# A nanobody against a Parabacteroides DUF3874 domain

The starting design was a nanobody (VHH) that lay against the strands and neighboring loops of a DUF3874 domain-containing protein from Parabacteroides, using all three CDRs and part of its framework. Every structure and effect on binding described here is a computed estimate, presumably reasonable but never measured.

Target sequence: MPVEEQLFFQYFRLPETGEQGELLPAAEILRRIEQRNKIKSGIRNMALFGRLLLKNNVTKKHTKTGNYYHVIEI

Starting nanobody: QVQLVESGGGLVQAGGSLRLSCAASGFTDDVWRMEWYRQAPGKEREGLAYIYTEGHGTRYADSVKGRFTISRDNAKNTVYLQMNSLKPEDTAVYYCNVWEVDPDVNLHPYWGQGTQVTVSA

Predicted structure:
């Protein structure tokens, strides 16, 4: 499993039935991961990180202010 | 004005099937996620399944996985719950829940009034 995927699932998961969750841009998800992990992830390309989220079945919402991802922070 | 109109409930014998519908109208922002819940007397409300407008992924509670199927018709803004192999334990009021995404990317829930499903032995 790539390090980026391991980091994501260490701090986030997919919503289950009955859970509201949050819609967050990829950059905010990464910011929270790096804040809590206290180690820079090395992720510099938000489009690539966004595609990684989609590969892992994170649902995307496209809006006028960009792409948001539906997640639960652990 | 926002309306959620549920239909398809009723009385059915164990082993039978029902198809619930929830038609959503009157929304000014994006109707993004639709979900079914149920609540039996004396029990907590249980989320059963959800489906998004755009994209992949339906999700099911373990209690209904394999027996219930959620689907939606985006042209009619309507969500369905096909319920097969019904058991007396499925007796409950079934609720439609819809999530609207506003321009500030906030999620807003709306609830239907519910439809009764009664499964007799």
């Amino acid at each position: 499993m790539p390090v980026e995927e391991q980091l994501f699932f260490q701090y986030f998961r997919l919503p289950e039935t009955g859970e509201q969750g949050e819609l967050l841009p990829a950059a905010e998800i990464l910011r929270r991961i790096e804040q809590r992990n206290k180690i820079k992830s090395g992720i510099r390309n938000m489009a690539l990180f966004g595609r990684l989220l989609l590969k892992n079945n994170v649902t995307k919402k496209h809006t006028k202010t960009g792409n948001y991802y539906h997640v639960i922070e652990i | 004005q926002v309306q959620l109109v549920e239909s398809g409930g009723g009385l059915v014998q164990a082993g039978g099937s029902l198809r619930l519908s929830c038609a959503a109208s009157g929304f000014t922002d994006d109707v993004w996620r639709m979900e079914w819940y149920r609540q039996a007397p004396g029990k907590e409300r249980e989320g059963l399944a959800y489906i998004y407008t755009e994209g992949h992924g339906t999700r099911y509670a373990d209690s209904v996985k394999g027996r219930f199927t959620i689907s939606r018709d985006n042209a009619k803004n309507t969500v369905y719950l096909q319920m097969n192999s019904l058991k007396p334990e499925d007796t409950a009021v079934y609720y439609c829940n819809v999530w609207e995404v506003d321009p500030d990317v906030n999620l807003h829930p709306y609830w239907g009034q519910g439809t009764q499903v009664t499964v007799s032995a």

Residues are numbered sequentially along each chain, without an antibody numbering scheme. On the target's strands, Leu23, Lys61 and His70 supported the binder's Trp32, and target Lys61 formed salt bridges with binder Asp30 and Glu54. The target loop from Pro15 to Gln20 met the binder's Arg33, Tyr37, Gly47, Tyr50, Arg59 and Trp99, while CDR3 reached across target Leu23 toward Thr63 and Tyr68.

All mutations were in the binder, and each variant was built on and compared with the best design so far, called the baseline.

## CDR2, CDR3 and the framework edge

The first variant combined p.Tyr52Phe and p.Val101Ile. Tyr52, in CDR2, had rested against target Thr59 and His70 and hydrogen-bonded to the histidine; Val101, in CDR3, had touched target Leu23 and Lys61. Predicted recognition of the target was far poorer than in the starting design. No reliable pose emerged, so the missing hydroxyl and the added bulk both remained suspects.

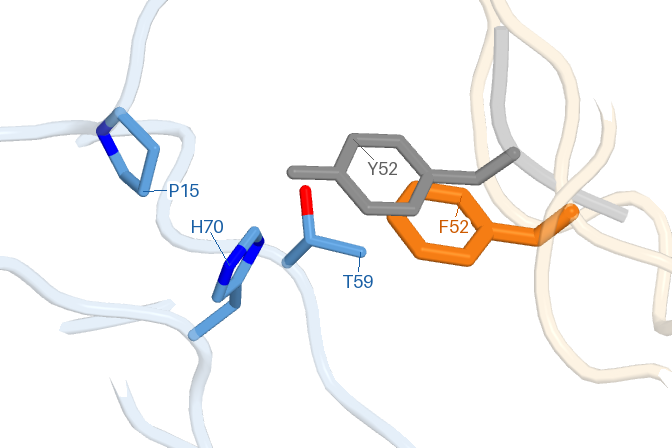
Close-up of p.Tyr52Phe near target Pro15, Thr59 and His70, with the old side chain in gray, the new one in orange and target residues in blue. Only one of the repeated predictions is pictured each time, with dashes for its possible hydrogen bonds; a bond that most other predictions lack is treated as absent in the text.

The mutation p.Asn106Arg changed a CDR3 residue that had no consistent contact with the target. Against the baseline, it raised predicted affinity, and this variant became the new baseline. The arginine made no lasting contact either, so the contacts did not explain the gain; an effect on the loop's shape was one possibility.

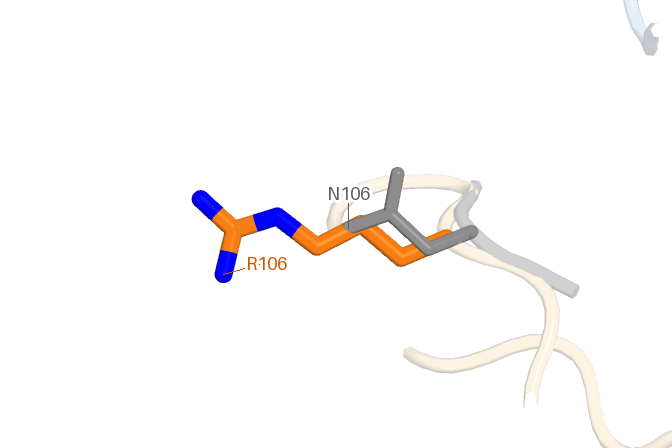
Close-up of p.Asn106Arg, with no target residue near enough to be drawn.

Next came p.Gly47Arg with p.Pro103Phe. Framework Gly47 had made a backbone hydrogen bond to target Thr17, while Pro103 in CDR3 had no regular partner. Following these mutations, the binder was predicted to bind far more weakly. The complex could not be modelled with confidence. Arginine may have crowded a loop that glycine let approach closely, or CDR3 may have needed proline's rigidity.

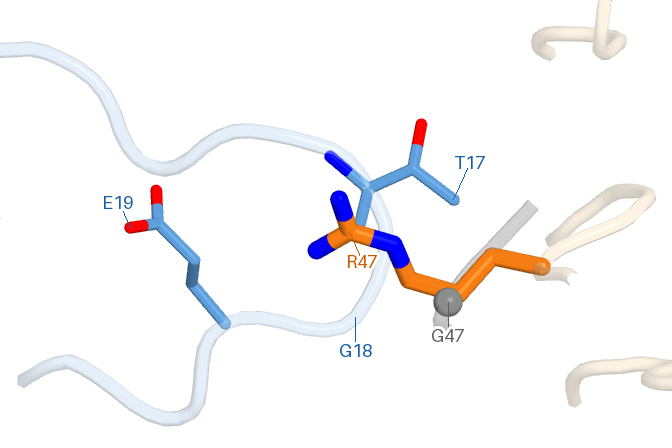
Close-up of p.Gly47Arg beside target Thr17, Gly18 and Glu19.

Another variant paired p.Glu54Asn with p.Val101Pro. In the baseline, CDR2's Glu54 lay against target Lys61, formed a salt bridge with it and hydrogen-bonded to the backbone of target His62; Val101 touched target Leu23 and Lys61. This variant was expected to bind much worse, and its placement was uncertain. Neutral asparagine cannot form a salt bridge and proline restricts the backbone, so either could have been responsible.

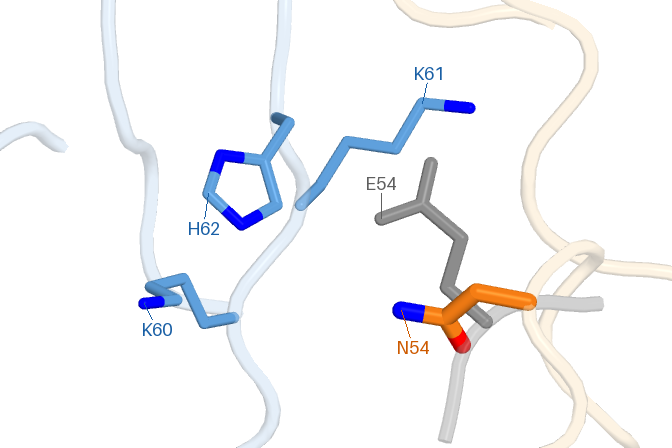
Close-up of p.Glu54Asn near target Lys60, Lys61 and His62.

## Around the target's Leu23, Lys61 and His70

The mutations p.Val105Ala and p.Leu107Ile altered two hydrophobic CDR3 residues. Val105 had contacted target Leu23, Thr63 and Tyr68, and Leu107 had leaned on target Leu23. In this variant, predicted recognition improved, and both mutations were carried forward. Ala105 kept only target Tyr68, while Ile107 touched target Gln20 as well as Leu23. Elsewhere, binder Trp99 reached target His70, and the backbone of binder Pro103 hydrogen-bonded to target Thr63 and Thr65. Trimming the valine plausibly let the loop settle closer, although the isoleucine may have contributed.

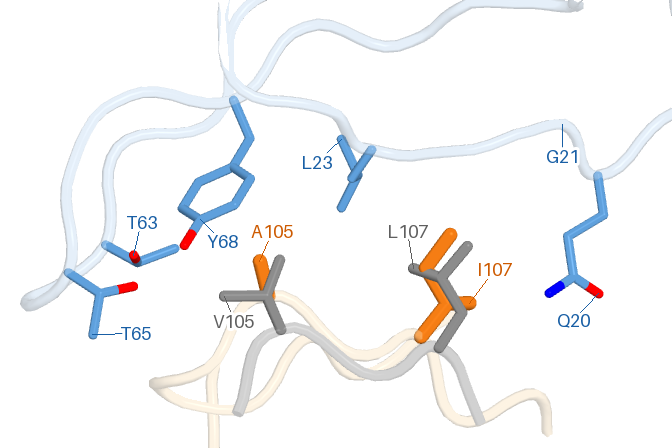
Close-up of p.Val105Ala and p.Leu107Ile among target Gln20, Leu23, Thr63, Thr65 and Tyr68.

In the pair p.Asp30Gly and p.Val101Arg, both original residues had touched target Lys61: CDR1's Asp30 formed a salt bridge with it, and Val101 also met target Leu23. Relative to the baseline, the pair sharply lowered predicted affinity. There was no trustworthy pose to inspect, but removing a negative charge and adding a positive one beside a lysine would likely be unfavorable.

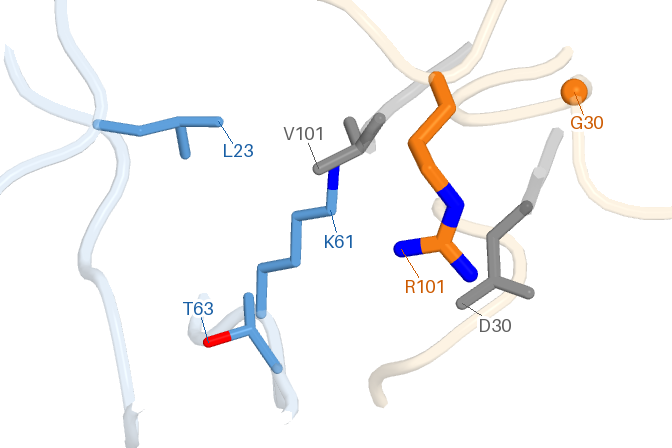
Close-up of p.Val101Arg and p.Asp30Gly around target Leu23, Lys61 and Thr63.

The next variant joined p.Leu48Ala to p.Tyr52Phe. Framework Leu48 had only grazed target Thr17, whereas Tyr52 had contacted target Thr59 and hydrogen-bonded to His70. After these mutations, modelled binding was much weaker. Ala48 still grazed target Thr17, but Phe52 lost target His70 altogether. Binder Glu35 let go of target Thr17 and Gly18, and binder Tyr50 lost its bond to the target's Pro15 backbone. Binder Tyr37 gained a bond to target Gly18, and binder His56 met target Thr59 and Lys60. The interface seemed to have shifted, through loss of the hydroxyl, a loosened framework, or both.

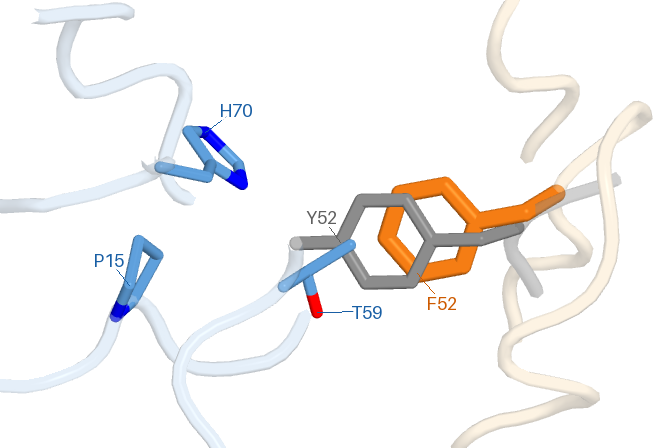
Close-up of p.Tyr52Phe with target Pro15, Thr59 and His70.

In CDR3, p.Pro103Leu was combined with the reversion p.Ile107Leu. Pro103 had been bonded through its backbone to target Thr63 and Thr65 and had rested on target Lys64; Ile107 had spanned target Gln20 and Leu23. The prediction here was for much worse binding. Leu103 merely brushed target Thr65, Leu107 kept only target Leu23, and binder Trp99 left target His70. Several contacts gained earlier were thus undone, perhaps because proline and β-branched isoleucine had helped set the loop's shape.

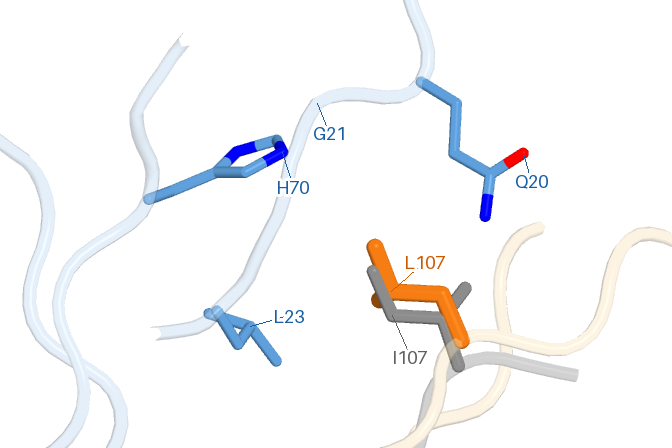
Close-up of p.Ile107Leu near target Gln20, Gly21, Leu23 and His70.

The mutations p.Trp99Glu and p.Val101Ala shrank two CDR3 side chains. Trp99 had lain against target Gln20 and His70, and Val101 against target Leu23 and Lys61. Recognition was predicted to improve over the baseline, and both were kept. Glu99 hardly reached target Gln20, and Ala101 only skimmed target Leu23 and Lys61. No new contact accounted for the gain. Less bulk may have eased the fit of CDR3, but neither mutation was tested alone.

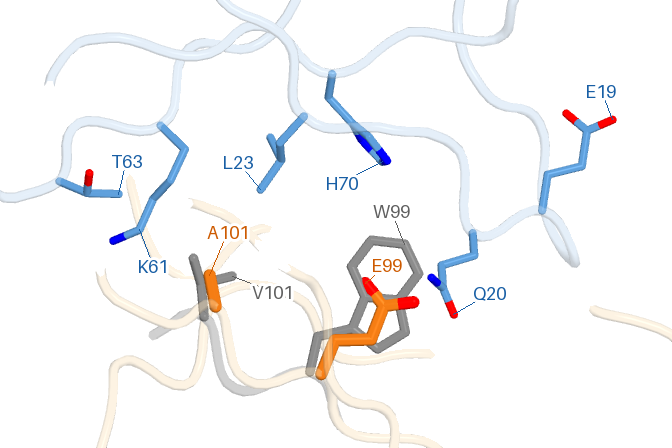
Close-up of p.Val101Ala and p.Trp99Glu near target Gln20, Leu23, Lys61 and His70.

On that background came p.Ala105Phe and p.Ile107Thr. Ala105 now touched target Leu23 and Tyr68, and Ile107 target Gln20 and Leu23. Compared with the baseline, the mutations greatly reduced computed affinity. Phe105 retained only target Tyr68, and Thr107 only target Leu23. Binder Pro103 lost its bonds to target Thr63 and Thr65, and binder Glu35 came off target Thr17. The ring may have propped the loop away, while threonine offered less hydrophobic surface.

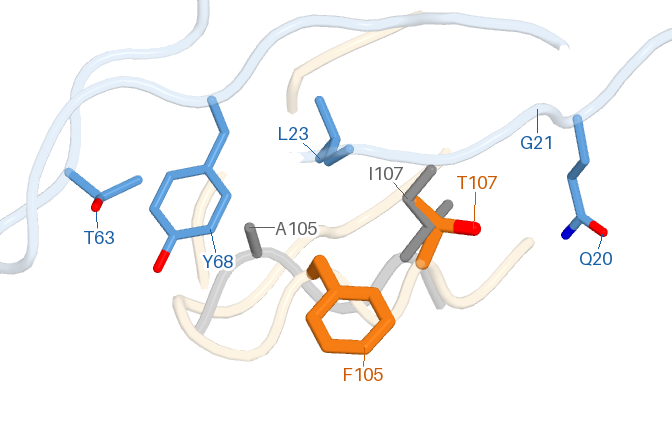
Close-up of p.Ala105Phe and p.Ile107Thr with target Gln20, Leu23, Thr63 and Tyr68.

The single mutation p.Ala105Leu enlarged the same side chain at target Leu23 and Tyr68. Following it, the binder was predicted to bind far more weakly. Leucine kept those contacts and added target Lys61, against which binder Ala101 now also settled, yet binder Pro103 again lost its bonds to target Thr63 and Thr65. This isolated the cost of leucine at 105 and suggested that extra hydrophobic contact was a poor trade for a closely seated backbone.

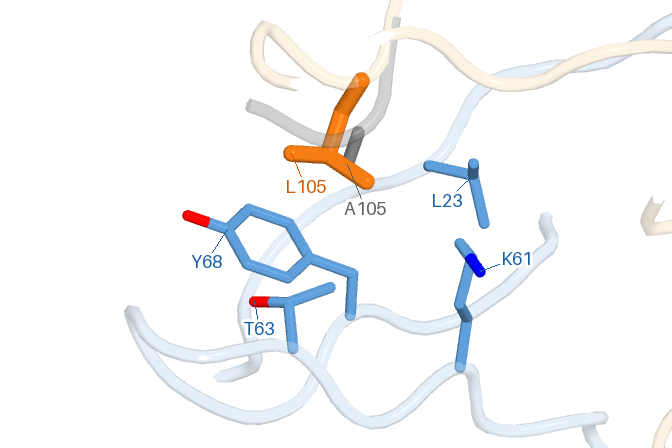
Close-up of p.Ala105Leu among target Leu23, Lys61, Thr63 and Tyr68.

## CDR2 at the target's Pro15, Thr59 and His70

The variant with p.Leu48Phe and p.Tyr52Leu changed the leucine that grazed target Thr17 and the tyrosine that engaged target Thr59 and His70. It came out as a much poorer binder in the prediction. Phe48 remained marginal at target Thr17, Leu52 touched only target Thr59, and binder Tyr50 no longer rested on target Pro15. Leucine probably lacked the reach and polarity to engage the histidine, though the framework mutation could have added to the loss.

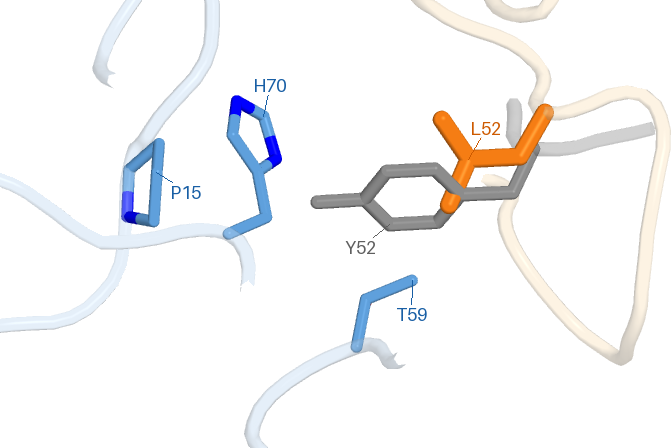
Close-up of p.Tyr52Leu near target Pro15, Thr59 and His70.

Both CDR2 tyrosines changed in p.Tyr50Leu with p.Tyr52Phe. Tyr50 had lain along target Pro15, Glu16 and Thr17, hydrogen-bonding to the Pro15 backbone, while Tyr52 held target Thr59 and His70. In this variant, modelled recognition fell far below the baseline. Leu50 kept only target Thr17, and Phe52 only target Thr59. Binder Arg59 gave up target Thr17 and its salt bridge with target Glu16, bonding instead to the target's Pro15 backbone and Thr59. Removing the hydroxyls and one ring apparently reorganized this polar patch.

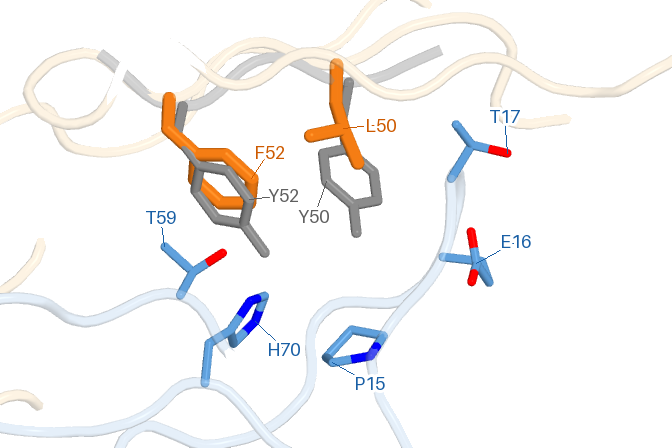
Close-up of p.Tyr50Leu and p.Tyr52Phe with target Pro15, Glu16, Thr17, Thr59 and His70.

Taken alone, p.Tyr52Lys replaced the ring at target Thr59 and His70 with a flexible, charged chain. It lowered predicted affinity far below the baseline. Yet lysine touched and hydrogen-bonded to both residues, and binder Glu54 gained a bond to the target's His62 backbone, although binder Tyr50 lost its packing against target Pro15. A hydrogen bond to the histidine was therefore not enough. The site seemed to favor tyrosine's combination of a rigid ring and an uncharged polar tip.

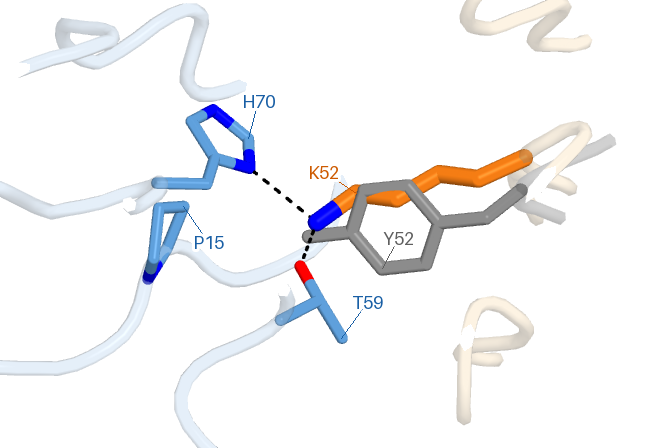
Close-up of p.Tyr52Lys beside target Pro15, Thr59 and His70.

## CDR3 from the target's Gln20 to Thr65

The mutation p.Pro109His changed a residue late in CDR3 that had only brushed target Gln20. Afterward, predicted binding was weaker than the baseline's. His109 settled against target Gln20, but binder Ile107 lost its own contact there. The histidine may simply have displaced a useful neighbor while removing proline's restraint on the backbone.

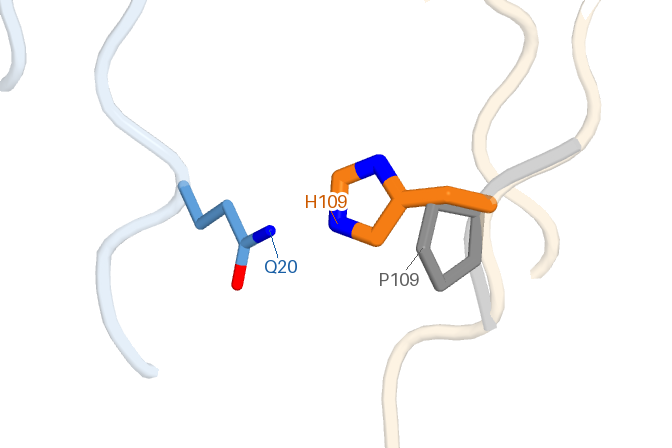
Close-up of p.Pro109His next to target Gln20.

Next, p.Pro103Gly accompanied p.Ala105Val. The Pro103 backbone had bonded to target Thr63 and Thr65, and Ala105 had touched target Leu23 and Tyr68. This variant was expected to bind worse. Val105 kept alanine's partners, but Gly103 made no persistent contact; at target Lys61, binder Ala101 gained packing and binder Asp30 lost it. Glycine has the same backbone carbonyl as proline, so the bonds were probably lost through the loop's position, owing to added flexibility, the larger valine, or both.

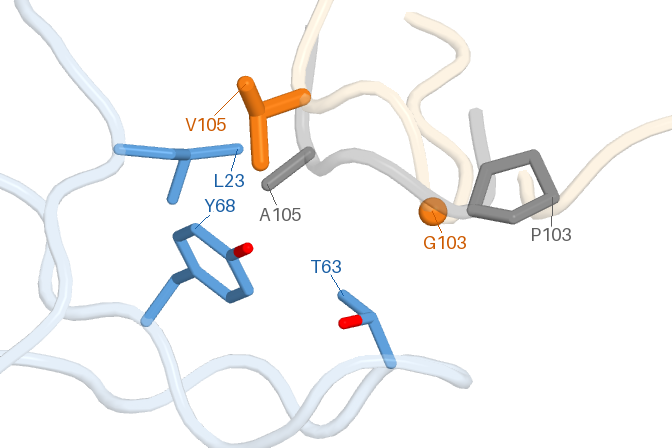
Close-up of p.Ala105Val and p.Pro103Gly near target Leu23, Thr63 and Tyr68.

The mutation p.Ala105Val was also paired with p.Asp30Thr, changing the alanine at target Leu23 and Tyr68 and the aspartate bridged to target Lys61. Predicted recognition was poorer than in the baseline. Thr30 scarcely touched the lysine, though binder Ala101 gained packing there, and Val105 kept alanine's contacts. Binder Pro103 lost its bonds to target Thr63 and Thr65 even with the proline intact. That again pointed to bulk at 105, although the lost salt bridge may have shared the cost.

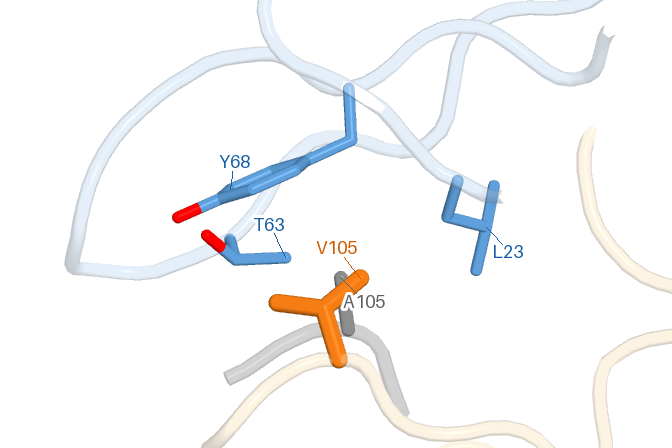
Close-up of p.Ala105Val with target Leu23, Thr63 and Tyr68.

## What the target favored

The best design carried p.Trp99Glu, p.Val101Ala, p.Val105Ala, p.Asn106Arg and p.Leu107Ile, all in CDR3. It was predicted to bind far better than the starting nanobody, and its interface was modelled with confidence.

Final nanobody: QVQLVESGGGLVQAGGSLRLSCAASGFTDDVWRMEWYRQAPGKEREGLAYIYTEGHGTRYADSVKGRFTISRDNAKNTVYLQMNSLKPEDTAVYYCNVEEADPDARIHPYWGQGTQVTVSA

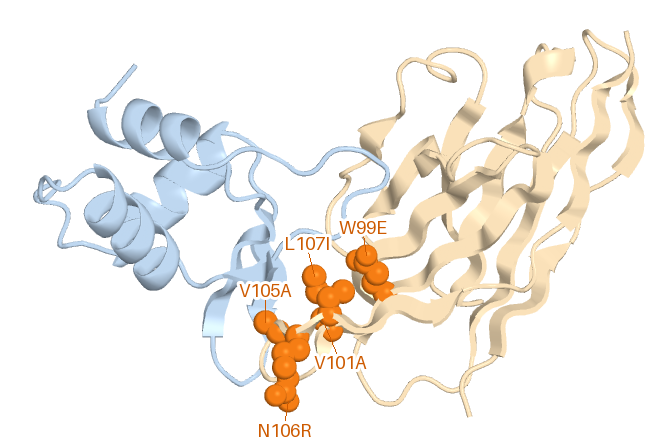
The whole final complex, with the target in pale blue, the binder in pale orange and side chains that differ from the start as orange spheres.

On the target's strands, the predictions favored tyrosine at binder position 52, against target Thr59 and His70, and acidic residues at 30 and 54, beside target Lys61. Along the target's Pro15 to Glu19 loop, they favored keeping binder Tyr50 and Gly47. Of these positions, only 52 was mutated alone. Binder Trp32, Arg33, Glu35, Tyr37 and Arg59 also carried the interface but were never varied.

In CDR3, the predictions favored a compact loop: alanine at 105, proline at 103 with its backbone against target Thr63 and Thr65, and isoleucine at 107 across target Gln20 and Leu23. Glu99 with Ala101 helped as a pair, and Arg106 helped without a steady contact. The changes to avoid were enlarging position 105, replacing Tyr52 or Pro109 and, less certainly, removing the negative charges around target Lys61. Added contacts did not reliably help, and how the binder's loops sat appeared to matter more.